The binder covers a patch of a DUF1830 domain-containing protein from Cyanobacteriota, made up of strands, neighbouring loops and a short helix. This surface mixes aliphatic side chains with polar and charged ones. The binder is an antibody Fv, and its variants are ranked here one after another, each against the current lead. None of them has been made or assayed, so all structures and effects on binding are predictions.

Target sequence: MTSILCYYSNQSRLIQQIRLQTNPHSSLDRIVFPGEKFIFEALPEGLLEIYTYTATGLQLLQTIACEQLQVLQRYSAELET

Starting Fv: VH: QITLKESGPTLVKPTQTLTLTCSFSGFSLSTGWYGVGWIRQPPGKALEWLALIRVNDATQHTTSLKTRLTISKDTSKNQVVLTMTNMDPVDTATYYCARKIPGGRGSGFVMDIWGQGTTVTVSS VL: ELVLTQPPSVSAAPGQKVTISCSGSSSNIGLFNVSWYQQLPGTAPKLLIYDNNKRPSGIPDRFSGSKSGTSATLGITGLQTGDEADYYCGTLNEDEALTVFGGGTELTVL

This is the structural model for those sequences.
């Protein structure tokens, strides 16, 4: 299994917490403010969990397969913005 | 072939607890990126999302019914169970289970395969 | 009030085209992809469009989807009487961290 390079950006107005737990070698738990961008390595079958801080507290919003977040060669310039 | 089928009582009395089972085949909730959700539709009215459970046991419930709903899964039986307490006549509806798939890069809500639905009437 | 607003009904003659709108906000359609569902009379909903504009296998290309800003549109060309159905949009709403559907649009083919 080969890790892929992934890109995530919090494009909302809410603070998010992102979590990834795919195996004992790789784990991620980070707060991501509005507008922040984050690059990370993951296995393609990994599930990135997106939690959002709502008026009622921290709630799971969605999960995203890491292969859907893979950085492609032609998108490298977009990651710098 | 991917299928889902709802089962449970078709008539319940007010204040009783409704338990519905979604039996599915052709996919698994032990691995992968799938989820199973419940949606209801009162007669002649719009769809209302109720709850979702995922492979990683993460659950979501519609806010207005959160205290009345419980969703669970038995991955060895390919079943998802919805429990709804304190039933009332306004809860009369057709209840569907459906498979959630991951959205594309922009993320979203996608229910790609639906069961046929089961109609539940709440009446004394 | 519904988070996603759809016209209650639309109609057109066979062979014509219609569009069905789904209006939301920056907390839902502005952030997340939209899906569309067809519900034929007396049947369960069926996925028509996902990721704003993609068709699952078996959906003819006369069904199309698009999104601009905080609104989404389902387009149907070459209308057939078999297209008479209710149509629903759906997406995520980050304000409540939950899934929302539009109120539905009844399509009549005259």
């Amino acid at each position: 299994m080969t890790s892929i390079l992934c890109y995530y950006s919090n494009q909302s107005r809410l603070i998010q917490q992102i979590r990834l737990q795919t195996n004992p070698h790789s784990s991620l738990d980070r707060i991501v403010f509005p507008g922040e961008k984050f690059i990370f390595e993951a296995l393609p079958e990994g599930l990135l969990e997106i939690y959002t801080y709502t008026a009622t507290g921290l709630q799971l919003l969605q999960t995203i397969a890491c292969e859907q977040l893979q950085v492609l060669q032609r998108y490298s310039a977009e990651l710098e913005t | 072939q991917i299928t889902l089928k709802e089962s449970g009582p078709t008539l319940v009395k007010p204040t009783q607890t409704l338990t519905l089972t979604c039996s599915f085949s052709g996919f698994s909730l032990s691995t992968g990126w799938y989820g199973v959700g419940w949606i209801r539709q009162p007669p002649g009215k719009a769809l209302e999302w109720l709850a979702l459970i995922r492979v990683n046991d993460a659950t979501q419930h519609t806010t207005s019914l959160k205290t009345r709903l419980t969703i669970s899964k038995d991955t060895s039986k390919n079943q998802v169970v919805l429990t709804m307490t304190n039933m009332d006549p306004v809860d009369t509806a057709t209840y569907y289970c459906a498979r959630k798939i991951p959205g594309g890069r922009g993320s979203g809500f996608v229910m790609d395969i639906w069961g046929q639905g089961t109609t539940v009437t709440v009446s004394s | 009030e519904l988070v996603l607003t759809q016209p209650p009904s639309v109609s057109a003659a066979p062979g014509q085209k219609v569009t069905i709108s789904c209006s939301g906000s920056s907390s839902n359609i502005g952030l997340f992809n939209v899906s569309w569902y067809q519900q034929l009379p007396g049947t369960a909903p069926k996925l028509l469009i996902y990721d704003n504009n993609k068709r699952p296998s078996g959906i003819p290309d006369r069904f199309s989807g698009s999104k601009s800003g905080t609104s989404a549109t389902l387009g149907i060309t070459g209308l057939q009487t078999g297209d008479e159905a209710d149509y629903y949009c759906g997406t995520l709403n980050e304000d409540e961290a939950l899934t929302v559907f539009g109120g539905g649009t009844e399509l009549t083919v005259l």

Numbering is sequential along each chain, and binder residues are marked VH or VL. In the starting design, which is the first lead, VH Trp33 lies against target Glu45, Leu47, Ala65 and Glu67. VH Arg54, VH Asn56 and VH Gln60 form hydrogen bonds to the target's strands, while VL covers the area around target Ser12 and Leu61.

The first mutant carries VL p.Glu94Gly, in CDR-L3, and predicted affinity decreases sharply. The glutamate hydrogen-bonds to target Ser12 and rests against target Leu14 and Leu61. Glycine has no side chain for either job, which probably explains why the complex can no longer be modelled reliably.

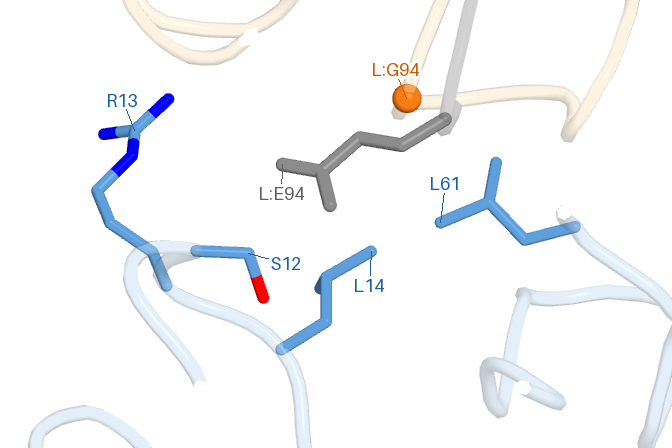
VL p.Glu94Gly near target Ser12, Leu14 and Leu61, with the old side chain in gray, the new residue in orange and target residues in blue. Only one of the repeated predictions is pictured each time, with dashes for its possible hydrogen bonds; the text counts only contacts that most of the models share.

With VH p.Trp33Tyr, in CDR-H1, predicted affinity is essentially unchanged. Tyrosine keeps only the contact with target Ala65, giving up tryptophan's wider packing and its hydrogen bond to the backbone of target Glu45. A new hydrogen bond between VL Ser26 and target Arg13 may compensate. The starting design remains the current lead.

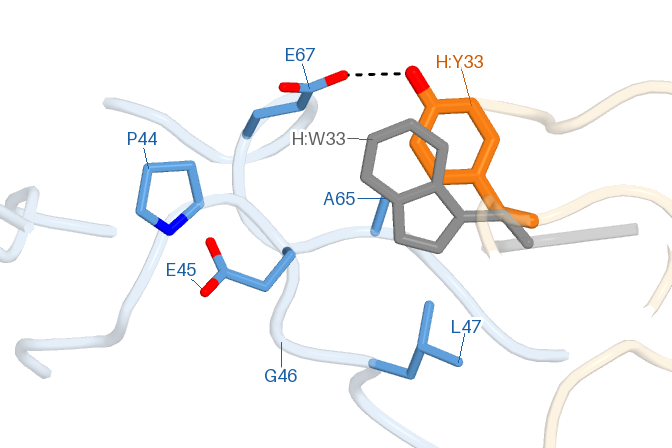
VH p.Trp33Tyr beside target Glu45, Leu47, Ala65 and Glu67.

Combining VH p.Arg105Gly with VL p.Glu96Asp decreases predicted affinity greatly. In the lead, the CDR-H3 arginine leans on target Leu69 and the CDR-L3 glutamate only grazes target Thr54. The mutant has no dependable binding pose. Losing the long arginine is a plausible cause, but the two effects cannot be separated.

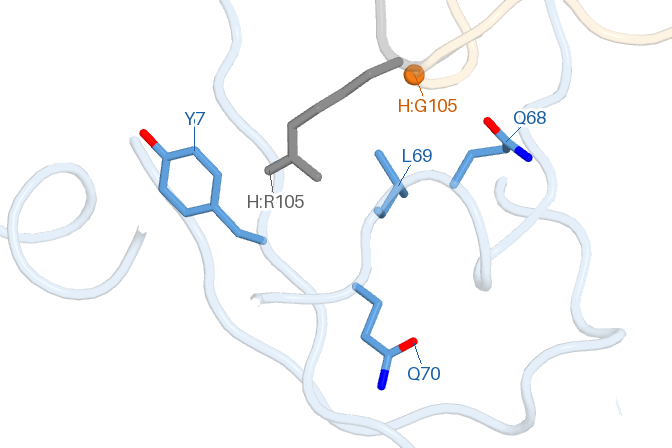
VH p.Arg105Gly, overlaid on the lead's pose, near target Tyr7, Gln68, Leu69 and Gln70.

VL p.Phe32Tyr, in CDR-L1, increases predicted affinity. Phenylalanine packs against target Leu61, whereas tyrosine lightly touches target Ser12, Gln16, Leu61 and Gln62, and VH Trp33 loses its contact with target Glu67. A hydroxyl may suit these mostly polar neighbours, though the contacts do not clearly explain the gain. This mutant becomes the current lead.

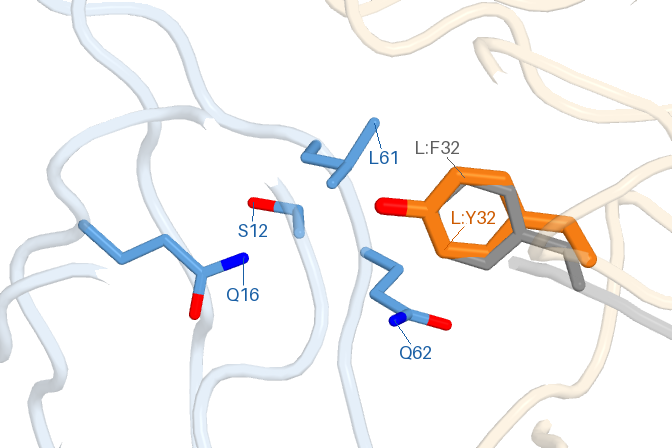
VL p.Phe32Tyr among target Ser12, Gln16, Leu61 and Gln62.

When CDR-H3 takes VH p.Gly103Val, predicted affinity decreases. A faint contact with target Ile64 gives way to an equally faint one with target Gln68. Branched valine restricts the backbone far more than glycine does, so it may disturb the loop without adding useful packing.

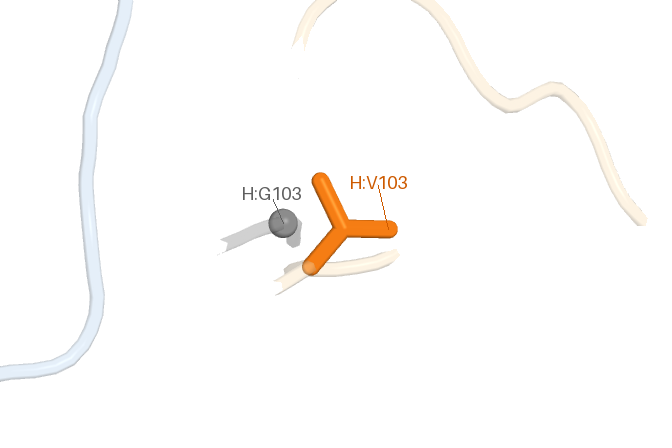
VH p.Gly103Val, with no target residue near enough to be drawn.

The pair VL p.Glu94Tyr and VL p.Ala97Asp brings a large decrease in predicted affinity, and the binder cannot be placed with confidence. One mutation removes the glutamate that bonds to target Ser12. The other puts a charge where alanine's methyl group meets target Gln59 and Leu61. Either or both could be responsible.

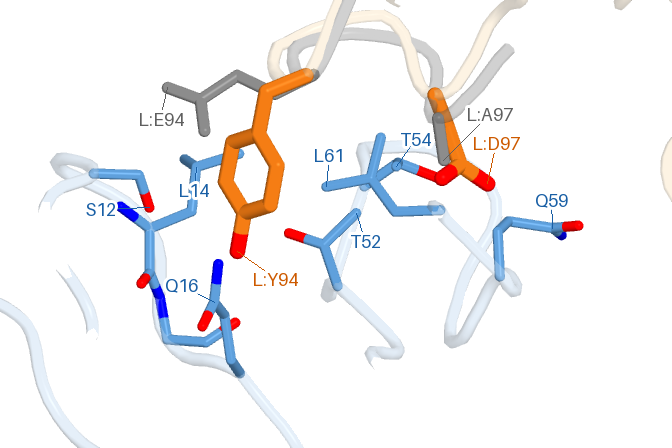
VL p.Glu94Tyr and VL p.Ala97Asp, overlaid on the lead's pose, with target Ser12, Leu14, Gln59 and Leu61.

For VH p.Gly104Leu, predicted affinity decreases. Glycine brushes target Ile64 and Gln68, while leucine brushes only the latter, and neighbouring VH Arg105 loses its packing against target Leu69. The added bulk seems to shift CDR-H3 without finding a hydrophobic partner.

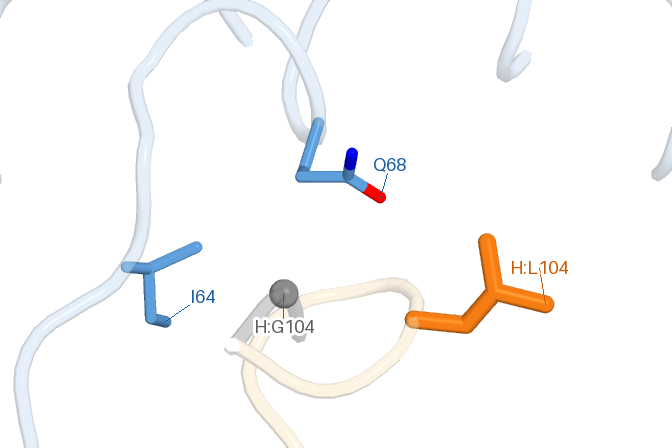
VH p.Gly104Leu next to target Ile64 and Gln68.

VH p.Gly103Tyr puts an aromatic ring in the same loop and decreases predicted affinity. Like valine, tyrosine trades a marginal contact with target Ile64 for one with target Gln68. Two quite different side chains fare alike, suggesting that this position benefits from glycine's small size or flexibility.

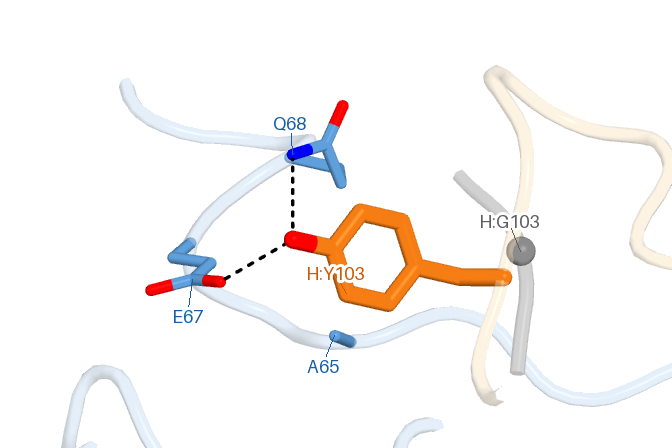
VH p.Gly103Tyr near target Ala65, Glu67 and Gln68.

With VL p.Glu94Trp, predicted affinity decreases steeply, and no trustworthy pose emerges. The bulky indole probably cannot reproduce glutamate's hydrogen bond to target Ser12 while fitting beside target Leu14 and Leu61. Since glycine also does badly, the site appears to need a particular shape and polarity.

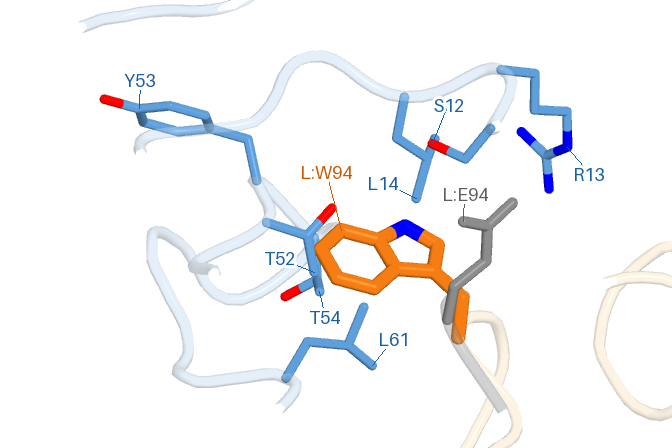
VL p.Glu94Trp, overlaid on the lead's pose, with target Ser12, Leu14, Thr54 and Leu61.

VL p.Ala97Gln causes a large decrease in predicted affinity. Alanine sits against target Gln59 and Leu61, whereas the glutamine mutant yields no reliable model of the complex. There is probably little room here for a longer, polar side chain, which may also have mattered for the earlier aspartate.

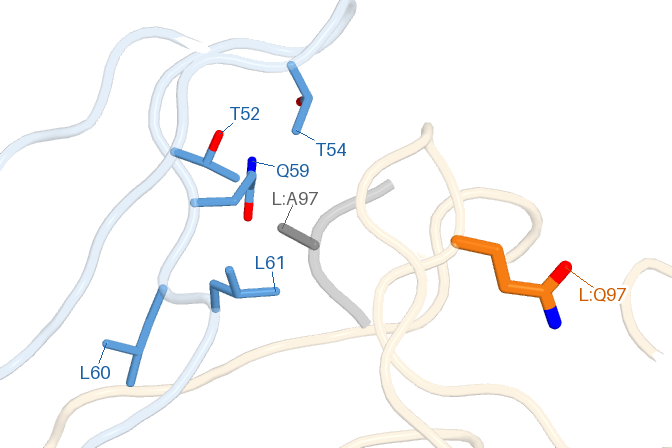
VL p.Ala97Gln, overlaid on the lead's pose, beside target Gln59, Leu60 and Leu61.

Shortening a CDR-L1 side chain with VL p.Leu31Ala leaves predicted affinity about level. Both residues contact target Ser12, so leucine's extra carbons seem dispensable. Elsewhere, VL Tyr32 gains a hydrogen bond to target Gln16, and VH Gln60 stops packing against target Leu60. The mutation is not carried forward.

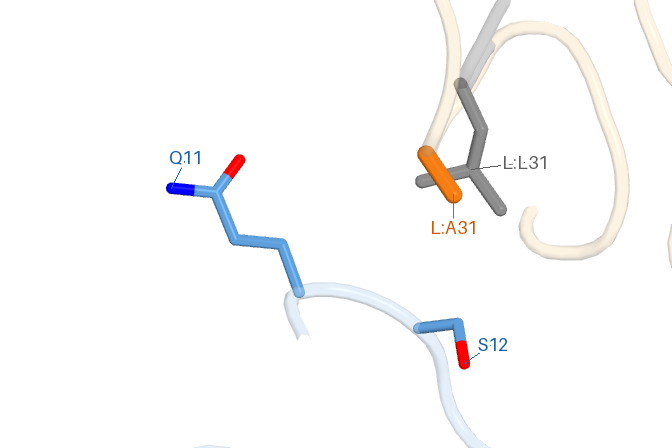
VL p.Leu31Ala beside target Gln11 and Ser12.

In the mutant VL p.Tyr32Val, predicted affinity decreases greatly, and the binding pose becomes uncertain. Tyrosine's light contacts with target Ser12, Gln16, Leu61 and Gln62 hardly account for so large a loss. Both phenylalanine and tyrosine support a modelled complex, so the ring may fill space or brace the nearby loops in a way valine cannot.

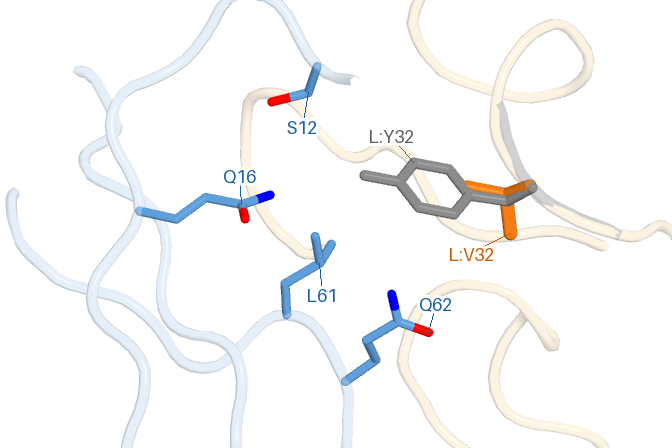
VL p.Tyr32Val, overlaid on the lead's pose, among target Ser12, Gln16, Leu61 and Gln62.

When VH p.Trp33Phe and VL p.Glu94Gln come together, predicted affinity holds roughly steady. Phenylalanine covers target Glu45, Leu47 and Ala65, as tryptophan does in this lead, and adds target Glu67. Glutamine loses target Leu61 but keeps the contact with target Leu14 and the hydrogen bond to target Ser12. That bond may matter more than the negative charge, although one mutation could be masking the other. Neither is kept.

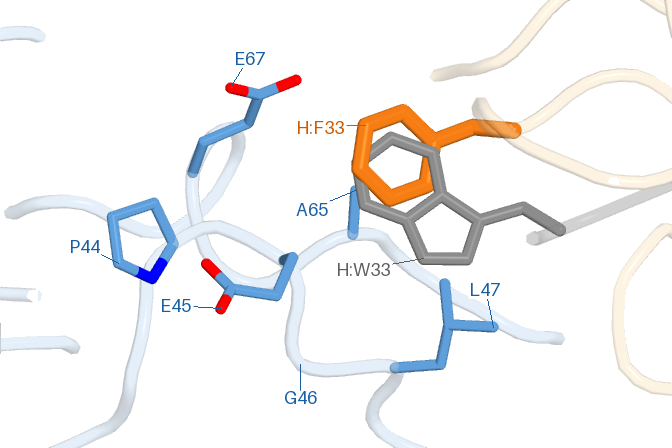
VH p.Trp33Phe with target Glu45, Leu47, Ala65 and Glu67.

VH p.Pro102Ile, in CDR-H3, increases predicted affinity. Proline makes no lasting contact, while isoleucine packs against target Ile64, a good hydrophobic match. The VH Gly104 backbone gains a hydrogen bond to target Gln62, VH Arg105 moves from target Leu69 to target Tyr8, and VH Trp33 regains target Glu67. Removing proline's ring may let the loop settle along the strand. This mutant, which retains VL Tyr32, is now the current lead.

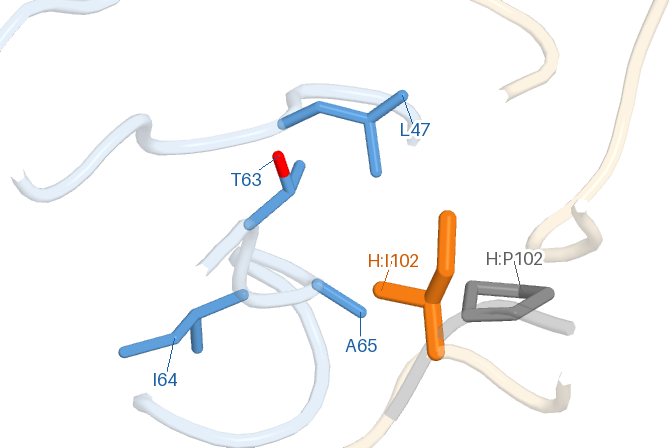
VH p.Pro102Ile beside target Leu47, Thr63, Ile64 and Ala65.

With VH p.Arg54Tyr and VL p.Leu98Ala together, predicted affinity increases, and both are kept. In CDR-H2, tyrosine preserves arginine's packing against target Thr63 but not its hydrogen bond. In CDR-L3, alanine just reaches target Leu61, where leucine has no steady contact with the target. VH Ile102 also gains target Ala65. A closer overall fit is plausible, but neither mutation can be credited alone.

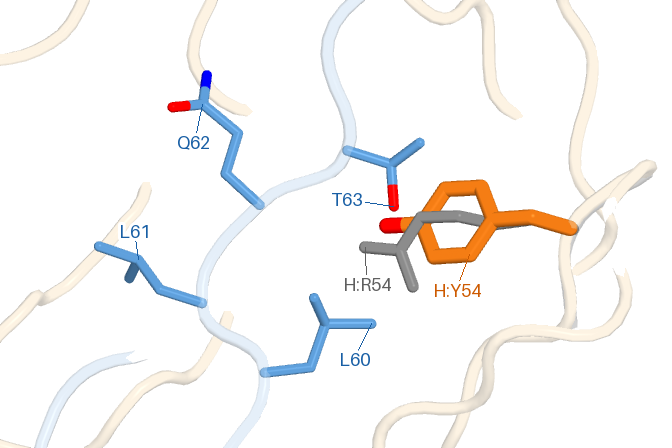
VH p.Arg54Tyr along target Leu60, Leu61, Gln62 and Thr63.

This mutant is the best of the series, with a confidently modelled interface and a predicted affinity far above that of the start. It carries VH p.Arg54Tyr, VH p.Pro102Ile, VL p.Phe32Tyr and VL p.Leu98Ala.

Final Fv: VH: QITLKESGPTLVKPTQTLTLTCSFSGFSLSTGWYGVGWIRQPPGKALEWLALIYVNDATQHTTSLKTRLTISKDTSKNQVVLTMTNMDPVDTATYYCARKIIGGRGSGFVMDIWGQGTTVTVSS VL: ELVLTQPPSVSAAPGQKVTISCSGSSSNIGLYNVSWYQQLPGTAPKLLIYDNNKRPSGIPDRFSGSKSGTSATLGITGLQTGDEADYYCGTLNEDEAATVFGGGTELTVL

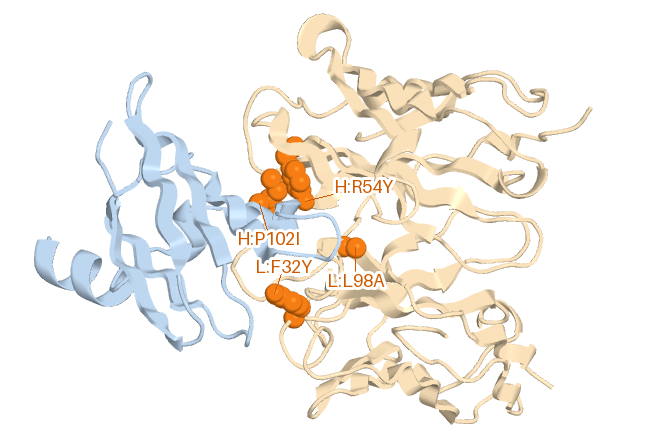
The whole final complex, with the target in pale blue, the binder in pale orange and side chains that differ from the start as orange spheres.

For this target, the predictions favor a binder that follows the strand from target Gln59 to Ala65, combining hydrophobic packing with hydrogen bonds. An aromatic residue at VH 33 and isoleucine at VH 102 cover the area around target Leu47, Ile64 and Ala65. Glycines are favored at VH 103 and VH 104, whose backbones bond to target Ala65 and Gln62 in the final model. That model also has VH Asn56 bonding to target Glu49, VH Gln60 to the strand's backbone, framework VH Lys66 to target Gln59 and VH Arg105 to target Gln11, though none of these four is varied alone.

In VL, the predictions favor a ring at position 32, preferably tyrosine, a small alanine at 97, and glutamate or perhaps glutamine at 94 to bond with target Ser12. VL 31 accepts leucine or alanine, and VH Tyr54 and VL Ala98 are supported as a pair. The changes to avoid are added bulk at the two CDR-H3 glycines, larger polar residues at VL 97, loss of the ring at VL 32, and glycine or large aromatics at VL 94.